Student: One glutamate stands out on this target. It sits in a helix, beside a loop with a proline in it, and holds out a negative charge where an antibody could meet it. The target is an ABC transporter from Alcanivorax hongdengensis, possibly just one domain of it, and the binder is an antibody Fv.

Target: MDEAERCHRLAILQRGRLMTEGSPEQLKHELPAVPLLVQTPTPRKAQQVIRDLDGVFSSVQIGASLRVLVTEADRQQTIDQALRRAGINASVAPTDANLEDVFVAATHHQQAREGQPS
Starting binder, VH and VL: VH: QVQLVESGGVVVQPGGSLRLSCAASGFAFFLPPLHWVRQAPGKGLEWVSLIVDIPNIIHYSDSVKGRFTISRDNSKNSLYLQMNSLRTEDTALYYCAKVTHHRGGDYYFDAWGQGTLVTVSS VL: QSVLTQPPSASGTPGQRVTISCSGSSANIGSYGVNWYQHLPGTAPKLLIYSNNNRASGVPDRFSGSKSGTSASLAISGLQSEDEADYYCAAGEGNYRTVFGGGTKLTVL

Predicted complex (target, then binder):
């Protein structure tokens, strides 16, 4: 099984496990992150700027948007300033958590733990 | 139903060591931040330490920094507090607590255990 | 000791309205929601109010909270004998750090 197939299979199993551990509403409120929506005509460039900013631990591109998970709500201003400094046309706004945010966080957590040397 | 059950509190001598445990169930253990909070006799609640798995965050109050170590074992759904170099002022009822969130990034404790009593005396 | 300031005691008679104040700073109450916990010795603390003015599940509507600037208040209307307890305000202080008030012992006369 190649790495891509293994990661996909683990993501499916992780989602199934999470659904047995709490209701959708409970899981969304237990997520230790604030979701932000970044809308931009250049999402790949925006993601490169955002990826290494302090307090950003996940970003996922969805079309012309990024869903960004941050540790604190005040990271919205930090991200907005970084994108403006990079000359990227973007809007940054808070958004409600959804189950996909939980699954993304859980998948990213499992990949980080398994992909890092101990 | 969310449950948090602390254990390990005993009488120990000053300078001693002790590990507290908190067995958790009813939620996705690795997901929410988890805390230790204590209450010394006749005193109020005092925050002690926190651990978050995603992202990896650990903090301690100044009163315990360098002496206490928080850790977790996700395979056992258990939170731990290793307490070294214990002092008489560490005598307290120790609670574990689970965080949940409200809109705008507000957070608070929605579940607490019953506590485990640590007595440091000679 | 405690980062947030509460009166050490409060009292009232059944049926009265009692308020408990909580004072902090821009780093905590000014930036994060205020939460209130009821604590009876020998039991686990119980969440009453979260994010300034939201009642936790099962909490009677005679409990209410408010926040203005760096100060907050818990109000208990129609005071009852079972309301006799310790009451703590709490708030975040960034990166999931949490600060507590010193607690208020409420006596129902």
């Amino acid at each position: 099984m190649d790495e891509a197939e293994r990661c996909h299979r683990l993501a499916i199993l992780q989602r199934g496990r999470l659904m047995t551990e709490g209701s959708p509403e409970q899981l969304k409120h237990e997520l230790p992150a604030v979701p932000l929506l970044v809308q931009t005509p250049t999402p790949r460039k925006a993601q490169q700027v955002i990826r290494d900013l302090d307090g950003v631990f996940s970003s996922v591109q969805i079309g012309a948007s990024l869903r960004v998970l941050v540790t604190e709500a005040d990271r919205q201003q930090t991200i907005d300033q970084a994108l403006r400094r990079a000359g990227i046309n973007a809007s940054v706004a808070p958004t409600d958590a959804n189950l996909e945010d939980v699954f993304v966080a859980a998948t990213h957590h499992q990949q980080a733990r398994e992909g890092q040397p101990s | 139903q969310v449950q948090l059950v602390e254990s390990g509190g005993v009488v120990v001598q000053p300078g001693g060591s002790l590990r507290l445990s908190c067995a958790a169930s009813g939620f996705a253990f690795f997901l929410p931040p988890l805390h230790w909070v204590r209450q010394a006799p006749g005193k109020g609640l005092e925050w002690v330490s926190l651990i978050v798995d995603i992202p990896n965050i650990i903090h301690y109050s100044d009163s315990v920094k360098g002496r206490f170590t928080i850790s977790r074992d996700n395979s056992k759904n258990s939170l731990y507090l290793q307490m070294n170099s214990l002092r008489t002022e560490d005598t307290a009822l120790y609670y574990c607590a689970k965080v949940t969130h409200h809109r705008g990034g507000d957070y608070y404790f929605d579940a607490w255990g019953q506590g485990t009593l640590v007595t440091v005396s000679s | 000791q405690s980062v947030l300031t509460q009166p050490p005691s409060a009292s009232g008679t059944p049926g009265q309205r009692v308020t408990i104040s909580c004072s902090g700073s821009s780093a905590n109450i000014g930036s994060y929601g205020v939460n209130w916990y009821q604590h009876l010795p020998g039991t686990a603390p119980k969440l009453l109010i979260y994010s300034n003015n939201n009642r936790a599940s099962g909490v009677p509507d005679r409990f209410s909270g408010s926040k203005s600037g760096t100060s907050a208040s818990l109000a208990i209307s129609g005071l009852q004998s079972e309301d006799e307890a310790d009451y703590y305000c709490a708030a975040g202080e960034g990166n999931y750090r949490t600060v507590f008030g010193g607690g208020t012992k409420l006596t129902v006369l």

Which residue is that, and what meets it?

Tutor: It is target Glu30. In the starting model, VH Lys98 in CDR-H3 forms a salt bridge with it, while VH Leu31 and Pro32 in CDR-H1 pack on it. Next door, target Pro32 takes contacts from both chains. Residues are numbered straight along each chain, so VH Pro32 and target Pro32 are different residues. Structures and outcomes here are all computed; no experiment has yet tested any of these effects.

Student: Trial 1 is VH V52M/I54F, both in CDR-H2. Val52 packs on target Pro32, and Ile54 on Phe57, Ala105 and His109. How does the pair fare?

Tutor: It is predicted to bind worse than the starting design, which stays the incumbent. Met52 keeps Pro32; Phe54 gains Pro32 but loses His109. Elsewhere, VH Leu31 loses target Leu27 and VH Asp53 loses its salt bridge with Arg113. The bulkier side chains may disturb their neighbours, but the trial can't say which mutation matters.

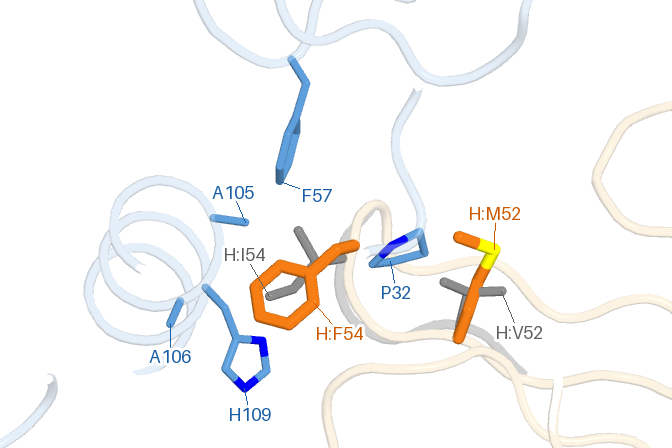
VH V52M/I54F near target Pro32, Phe57, Ala105 and His109, with old side chains gray, new ones orange and target residues blue. Here and below, any dashes link polar atoms that lie close in one sampled model; the description keeps to bonds found in a majority of the models.

Student: Trial 2 is VH P32L, in CDR-H1. Pro32 packs on target Glu30. Does leucine serve as well?

Tutor: No, the modelled interaction gets far weaker, and the incumbent stands. The model can't place Leu32 with confidence, so there are no new contacts to read. Proline's ring stiffens the backbone and leucine's side chain doesn't, which may be what the loop misses.

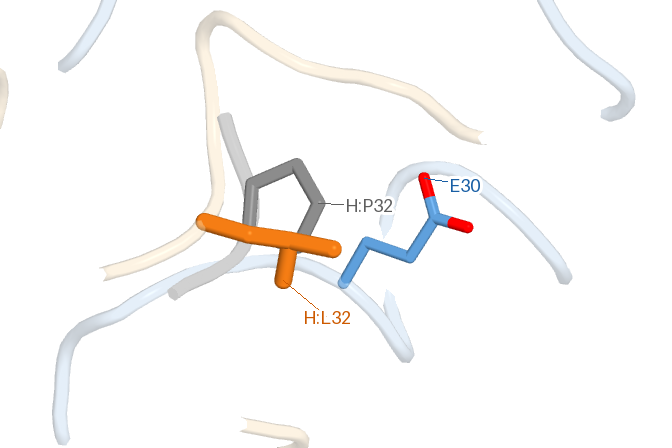
VH P32L beside target Glu30.

Student: Trial 3 is VH L31N. Leu31 packs on target Leu27, Glu30, Leu31, Pro32 and Val102. What does asparagine do there?

Tutor: It is predicted to destabilize the complex severely, so Leu31 stays. No reliable placement emerges for Asn31. Most of those target neighbours are greasy, and a polar amide is probably a poor match for them.

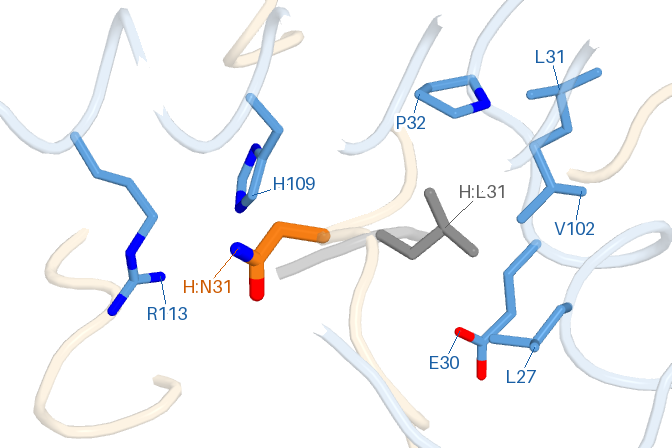
VH L31N among target Leu27, Glu30, Leu31, Pro32 and Val102.

Student: Trial 4 is VH F27A, also in CDR-H1. Phe27 only grazes target Glu21, Gln26 and Glu30. Does trimming it matter?

Tutor: A great deal: the mutant is predicted to bind far worse, and the incumbent is unchanged. The binding pose becomes uncertain. Such light contacts don't explain so large a loss; perhaps the bulky aromatic ring helps hold the loop in shape.

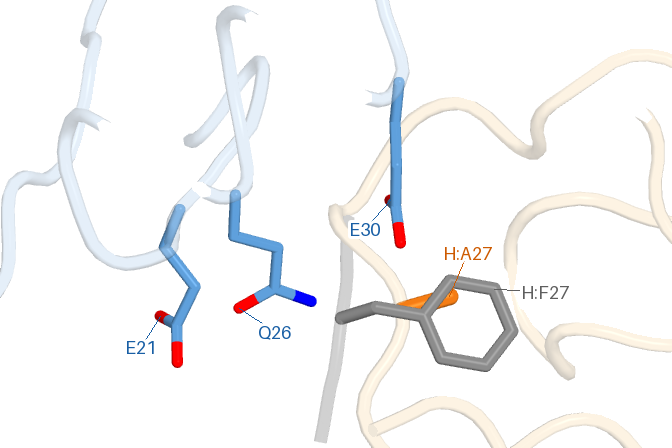
VH F27A near target Glu21, Gln26 and Glu30.

Student: Trial 5 is VH K98D, at the salt bridge with target Glu30. What follows from reversing the charge?

Tutor: The modelled interaction weakens drastically, and Lys98 is kept. Asp98 has no dependable pose. Two negative charges facing each other should repel, which is the likely reason.

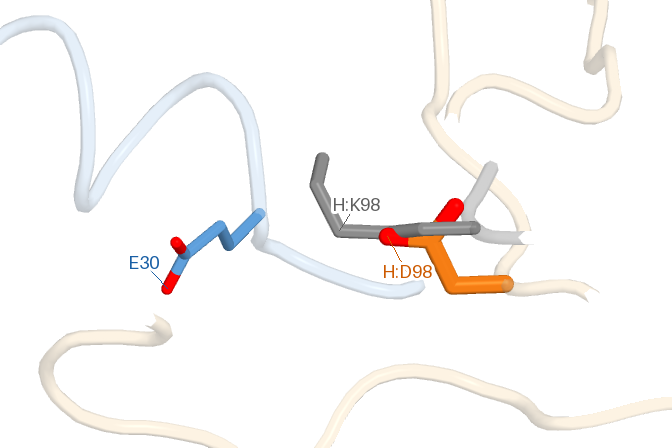
VH K98D facing target Glu30.

Student: Trial 6 is VH L31E/D53G. Leu31 has the contacts already described; Asp53 hydrogen-bonds to and packs on target His109, and forms a salt bridge with Arg113. And together?

Tutor: Together they are predicted to destabilize the complex strongly, leaving the incumbent in place. Neither new residue can be positioned with confidence. Glu31 would bring a negative charge towards Glu30, and Gly53 has no side chain to replace Asp53's bonds. Either could contribute; the trial doesn't separate them.

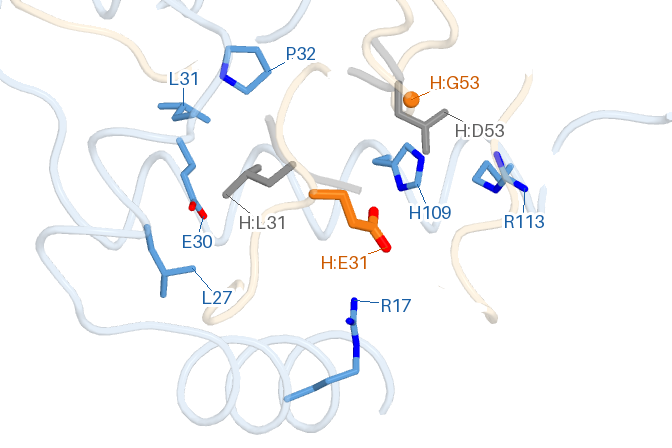
VH L31E/D53G laid onto the earlier design's pose, near target Leu27, Glu30, His109 and Arg113.

Student: Trial 7 returns to the salt bridge with Glu30, now with VH K98T. Is a neutral residue tolerated?

Tutor: It isn't: K98T is predicted to bind far worse, and the incumbent holds. Thr98 gets no trustworthy placement either. Since threonine brings no repulsion, losing the positive charge may be costly in itself.

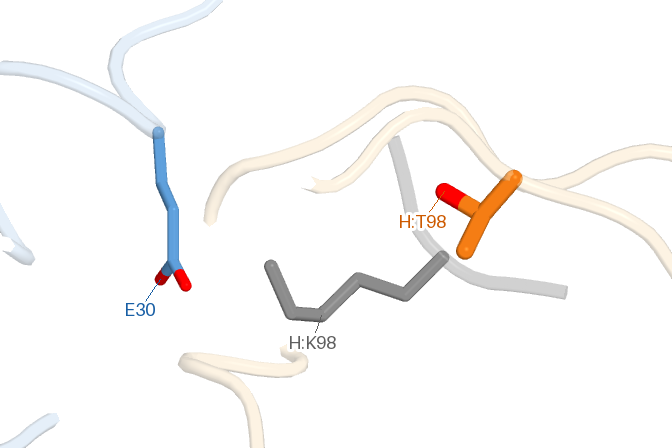
VH K98T beside target Glu30.

Student: Trial 8 is VH P55M, in CDR-H2. Pro55 packs on target Phe57 and Thr71. What does methionine change?

Tutor: This one is predicted to stabilize the complex, so P55M is carried forward in the new incumbent. Met55 keeps Phe57, gives up Thr71 and adds Pro32 and Ala33, while VH Ile54 also gains Pro32. In exchange, VH Leu31 loses Pro32 and VH Asp53 no longer packs on His109. A longer, flexible, apolar side chain probably covers this surface better.

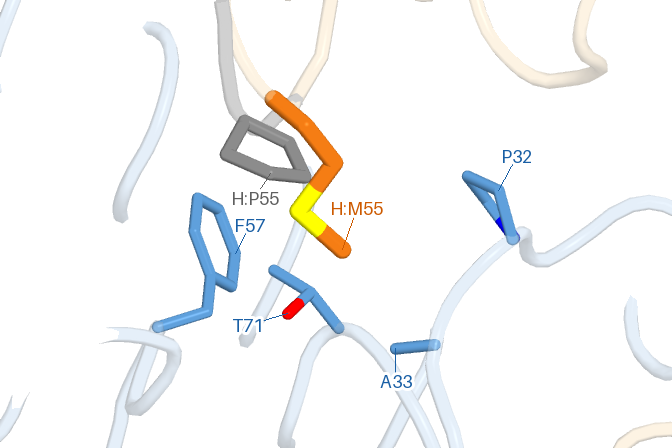
VH P55M near target Pro32, Ala33, Phe57 and Thr71.

Student: Trial 9 is VH A28L, in CDR-H1. Ala28 packs on target Glu21. Would a larger side chain find more to hold?

Tutor: It does, yet the modelled interaction gets weaker, and Ala28 remains. Leu28 reaches Leu18 and Leu27 as well as Glu21, but VH Phe30 loses its packing on Leu18. The added bulk may be crowding Phe30.

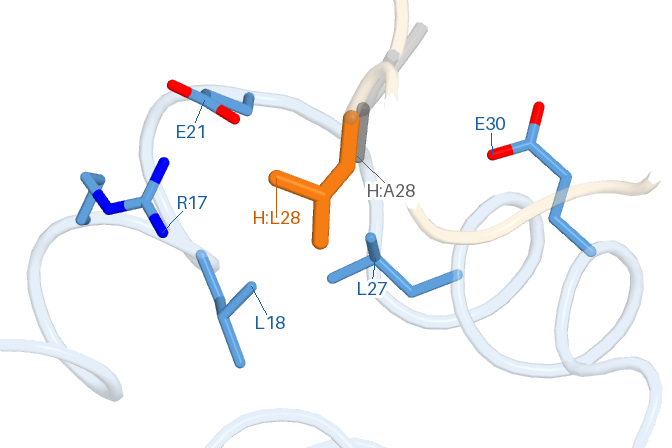
VH A28L near target Leu18, Glu21 and Leu27.

Student: Trial 10 is VH L31F with VL G94V. In the incumbent, Leu31 packs on target Leu27, Glu30 and Leu31, and VL Gly94 lightly touches Glu72. How does the combination do?

Tutor: It is predicted to bind worse than the incumbent, which stays. Phe31 keeps those contacts and adds Val102; VL Val94 now packs on Glu72. The contacts don't account for the loss, and neither mutation can be singled out.

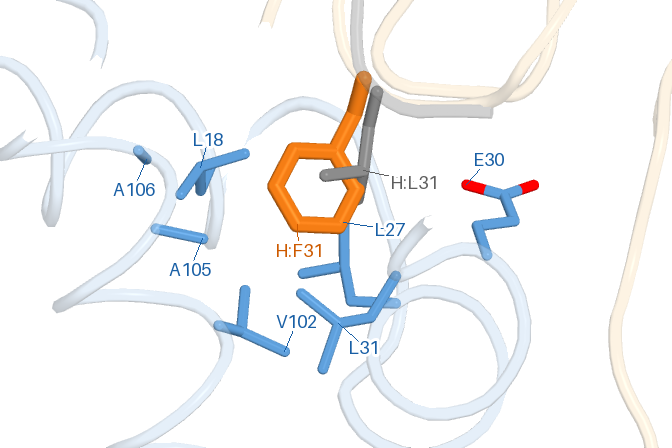
VH L31F near target Leu27, Glu30, Leu31 and Val102.

Student: Trial 11 is VH L31S, replacing the same leucine and its contacts with Leu27, Glu30 and Leu31. What about something small and polar?

Tutor: The complex is predicted to be heavily destabilized, so the incumbent is untouched. The model reaches no firm pose for Ser31. As with asparagine, a polar side chain probably can't replace leucine's greasy packing.

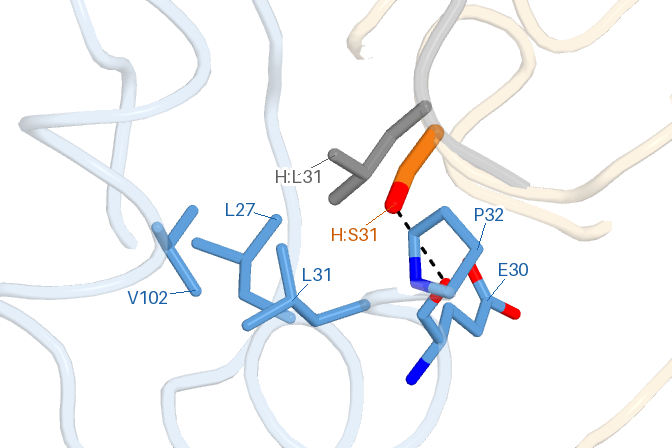
VH L31S near target Leu27, Glu30, Leu31, Pro32 and Val102.

Student: Trial 12 is VH A28I with VL Y32F. Ala28 packs on target Glu21, and VL Tyr32, in CDR-L1, hydrogen-bonds to Glu72. Where does that lead?

Tutor: To a weaker modelled interaction, with neither mutation kept. Ile28 packs on Glu21, Gly22, Gln26 and Leu27, and its backbone hydrogen-bonds to Glu30. VL Phe32 scarcely meets Glu72, as expected without tyrosine's hydroxyl. VH Phe30 also loses Ala106, and VH Pro32 loses Glu30. The two effects can't be told apart.

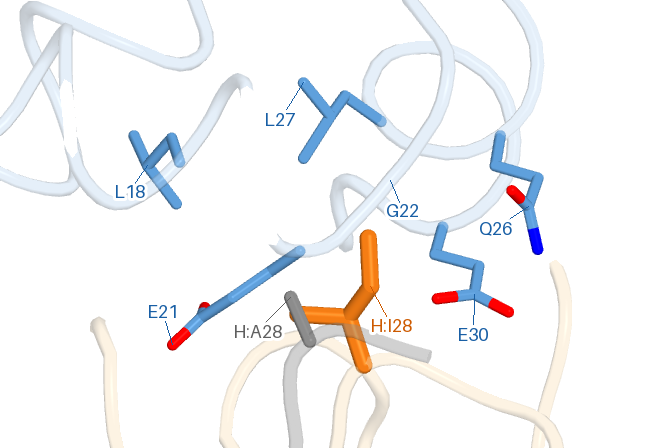
VH A28I near target Glu21, Gly22, Gln26, Leu27 and Glu30.

Student: Trial 13 is VH R103S with VL E93G. In the incumbent, Arg103 forms a salt bridge with target Asp96, while VL Glu93 has no steady contact. What happens without them?

Tutor: The pair is predicted to bind better, and both mutations join P55M in the new incumbent. Neither Ser103 nor VL Gly93 makes a steady contact with the target. VH Asp53 packs on His109 again, and VL Tyr96 gains Thr71. Why giving up a salt bridge should help isn't clear from the contacts, and the credit can't be divided.

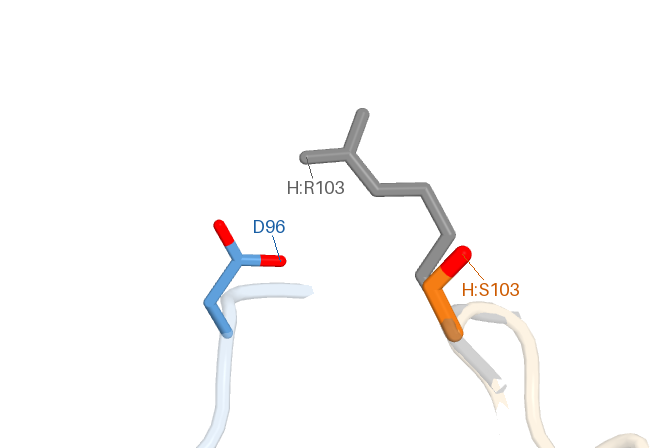
VH R103S near target Asp96.

Student: Trial 14 is VH P32K. Pro32 packs on target Glu30, so lysine would bring an opposite charge. Is that enough?

Tutor: Far from it: the modelled interaction is much weaker, and Pro32 stays. Lys32 still packs on Glu30, but the whole pose shifts. VH Gly26 loses its backbone hydrogen bond to Gln26, Ala28 loses Glu21, and Phe30 trades Leu18 for Met19 and Thr20. Like leucine, lysine lacks proline's stiffness, which may matter more here than charge.

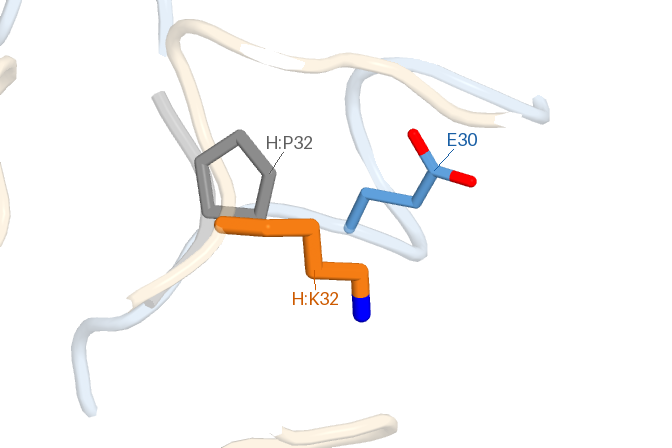
VH P32K beside target Glu30.

Student: Trial 15 is VH T100G, in CDR-H3. Thr100 makes only slight contact with target His29 in this incumbent. Can it shrink to glycine?

Tutor: Not without cost, since T100G is predicted to bind worse; the incumbent carries on. Gly100 touches His29 just as lightly. VH His101 and Tyr107 even gain hydrogen bonds to the target's backbone, though Met55 loses Ala33. The contacts leave the result largely unexplained.

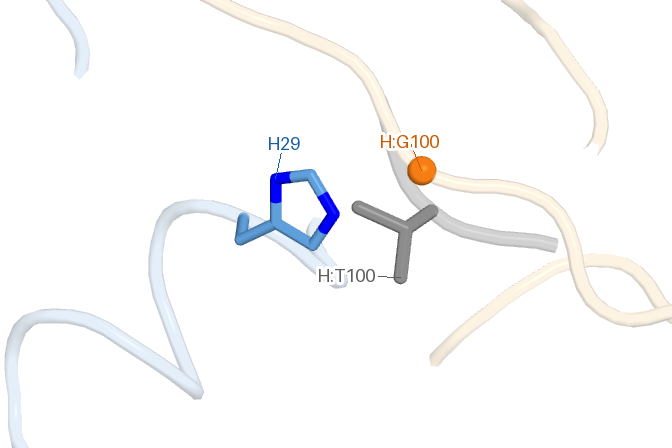
VH T100G near target His29.

Student: Trial 16 is VH T100L, at the same spot with its slight touch on His29. What if the side chain grows?

Tutor: Here the complex is predicted to be more stable, and T100L enters the incumbent. Leu100 packs on both His29 and Glu30, and VL Tyr32 now packs on Glu72. A larger apolar side chain probably fills space that threonine leaves open.

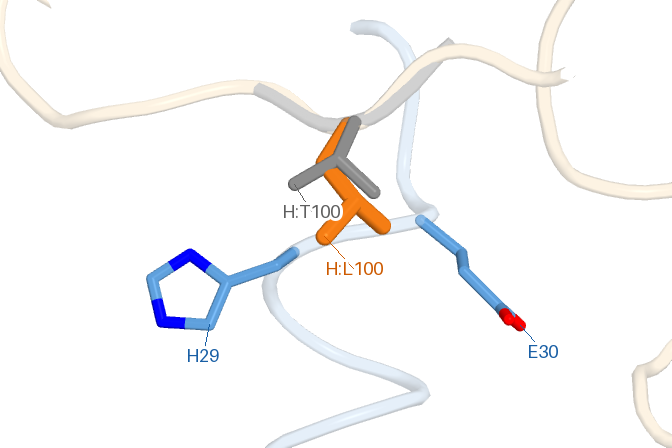
VH T100L packing near target His29 and Glu30.

Student: Trial 17 is VH L31G/L100V. Leu31 packs on target Leu27, Glu30 and Leu31, and Leu100 on His29 and Glu30. Can both be cut back?

Tutor: The double mutant is predicted to bind far worse, so both leucines stay. Gly31 just brushes Glu30 and Pro32, Val100 has no lasting contact, and the binder adopts a different pose. Lost apolar bulk is a likely factor, though the shares of the two mutations are unknown.

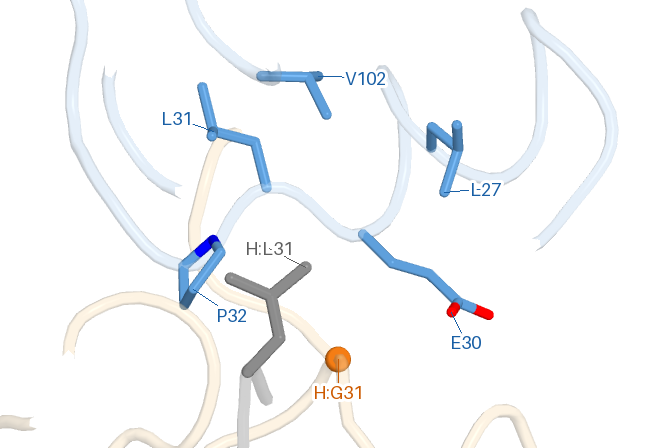
VH L31G near target Leu27, Glu30, Leu31, Pro32 and Val102.

Student: Which design stands at the end?

Tutor: The incumbent from trial 16, carrying VH P55M/R103S/T100L and VL E93G. It is predicted to bind far better than the starting design.

Final binder, VH and VL: VH: QVQLVESGGVVVQPGGSLRLSCAASGFAFFLPPLHWVRQAPGKGLEWVSLIVDIMNIIHYSDSVKGRFTISRDNSKNSLYLQMNSLRTEDTALYYCAKVLHHSGGDYYFDAWGQGTLVTVSS VL: QSVLTQPPSASGTPGQRVTISCSGSSANIGSYGVNWYQHLPGTAPKLLIYSNNNRASGVPDRFSGSKSGTSASLAISGLQSEDEADYYCAAGGGNYRTVFGGGTKLTVL

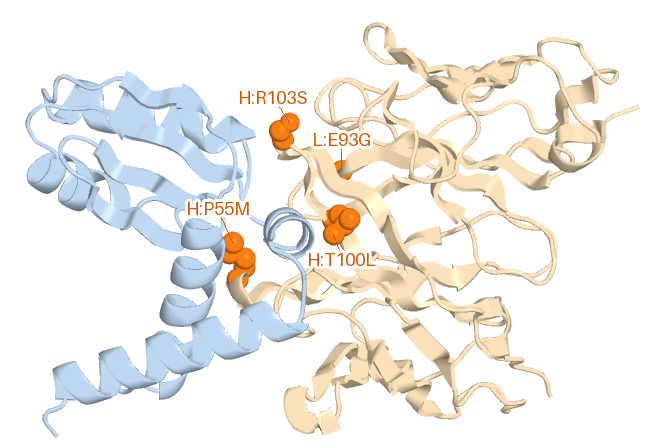
The whole final complex, with the target pale blue, the binder pale orange and the changed side chains as orange spheres.

Student: So what does this target want from a binder?

Tutor: The predictions favor a positive charge at VH 98, facing Glu30; both aspartate and threonine fail there. They favor leucine at VH 31, against Leu27, Glu30 and Leu31. Asparagine and serine alone are strongly disfavored, while glutamate, phenylalanine and glycine also lose, but only in combinations. VH 32 is best left as proline and VH 27 as phenylalanine, even though Phe27 hardly touches the target.

At VH 55, a long apolar methionine suits Pro32, Ala33 and Phe57. At VH 100, leucine does better than threonine, and glycine does worse. VH 28 seems to prefer small alanine: leucine loses there alone, and isoleucine loses alongside a VL change. On VL, Tyr32 bonds to Glu72 and Tyr96 to the backbone of Pro32; keeping both is sensible, though Tyr32 was changed only in a pair and Tyr96 never.

What to avoid is negative charge near Glu30, polar side chains at VH 31, and bulk added merely to collect contacts. Nor is every salt bridge worth defending: the design without Arg103's is predicted to be better, though VL E93G came with that change.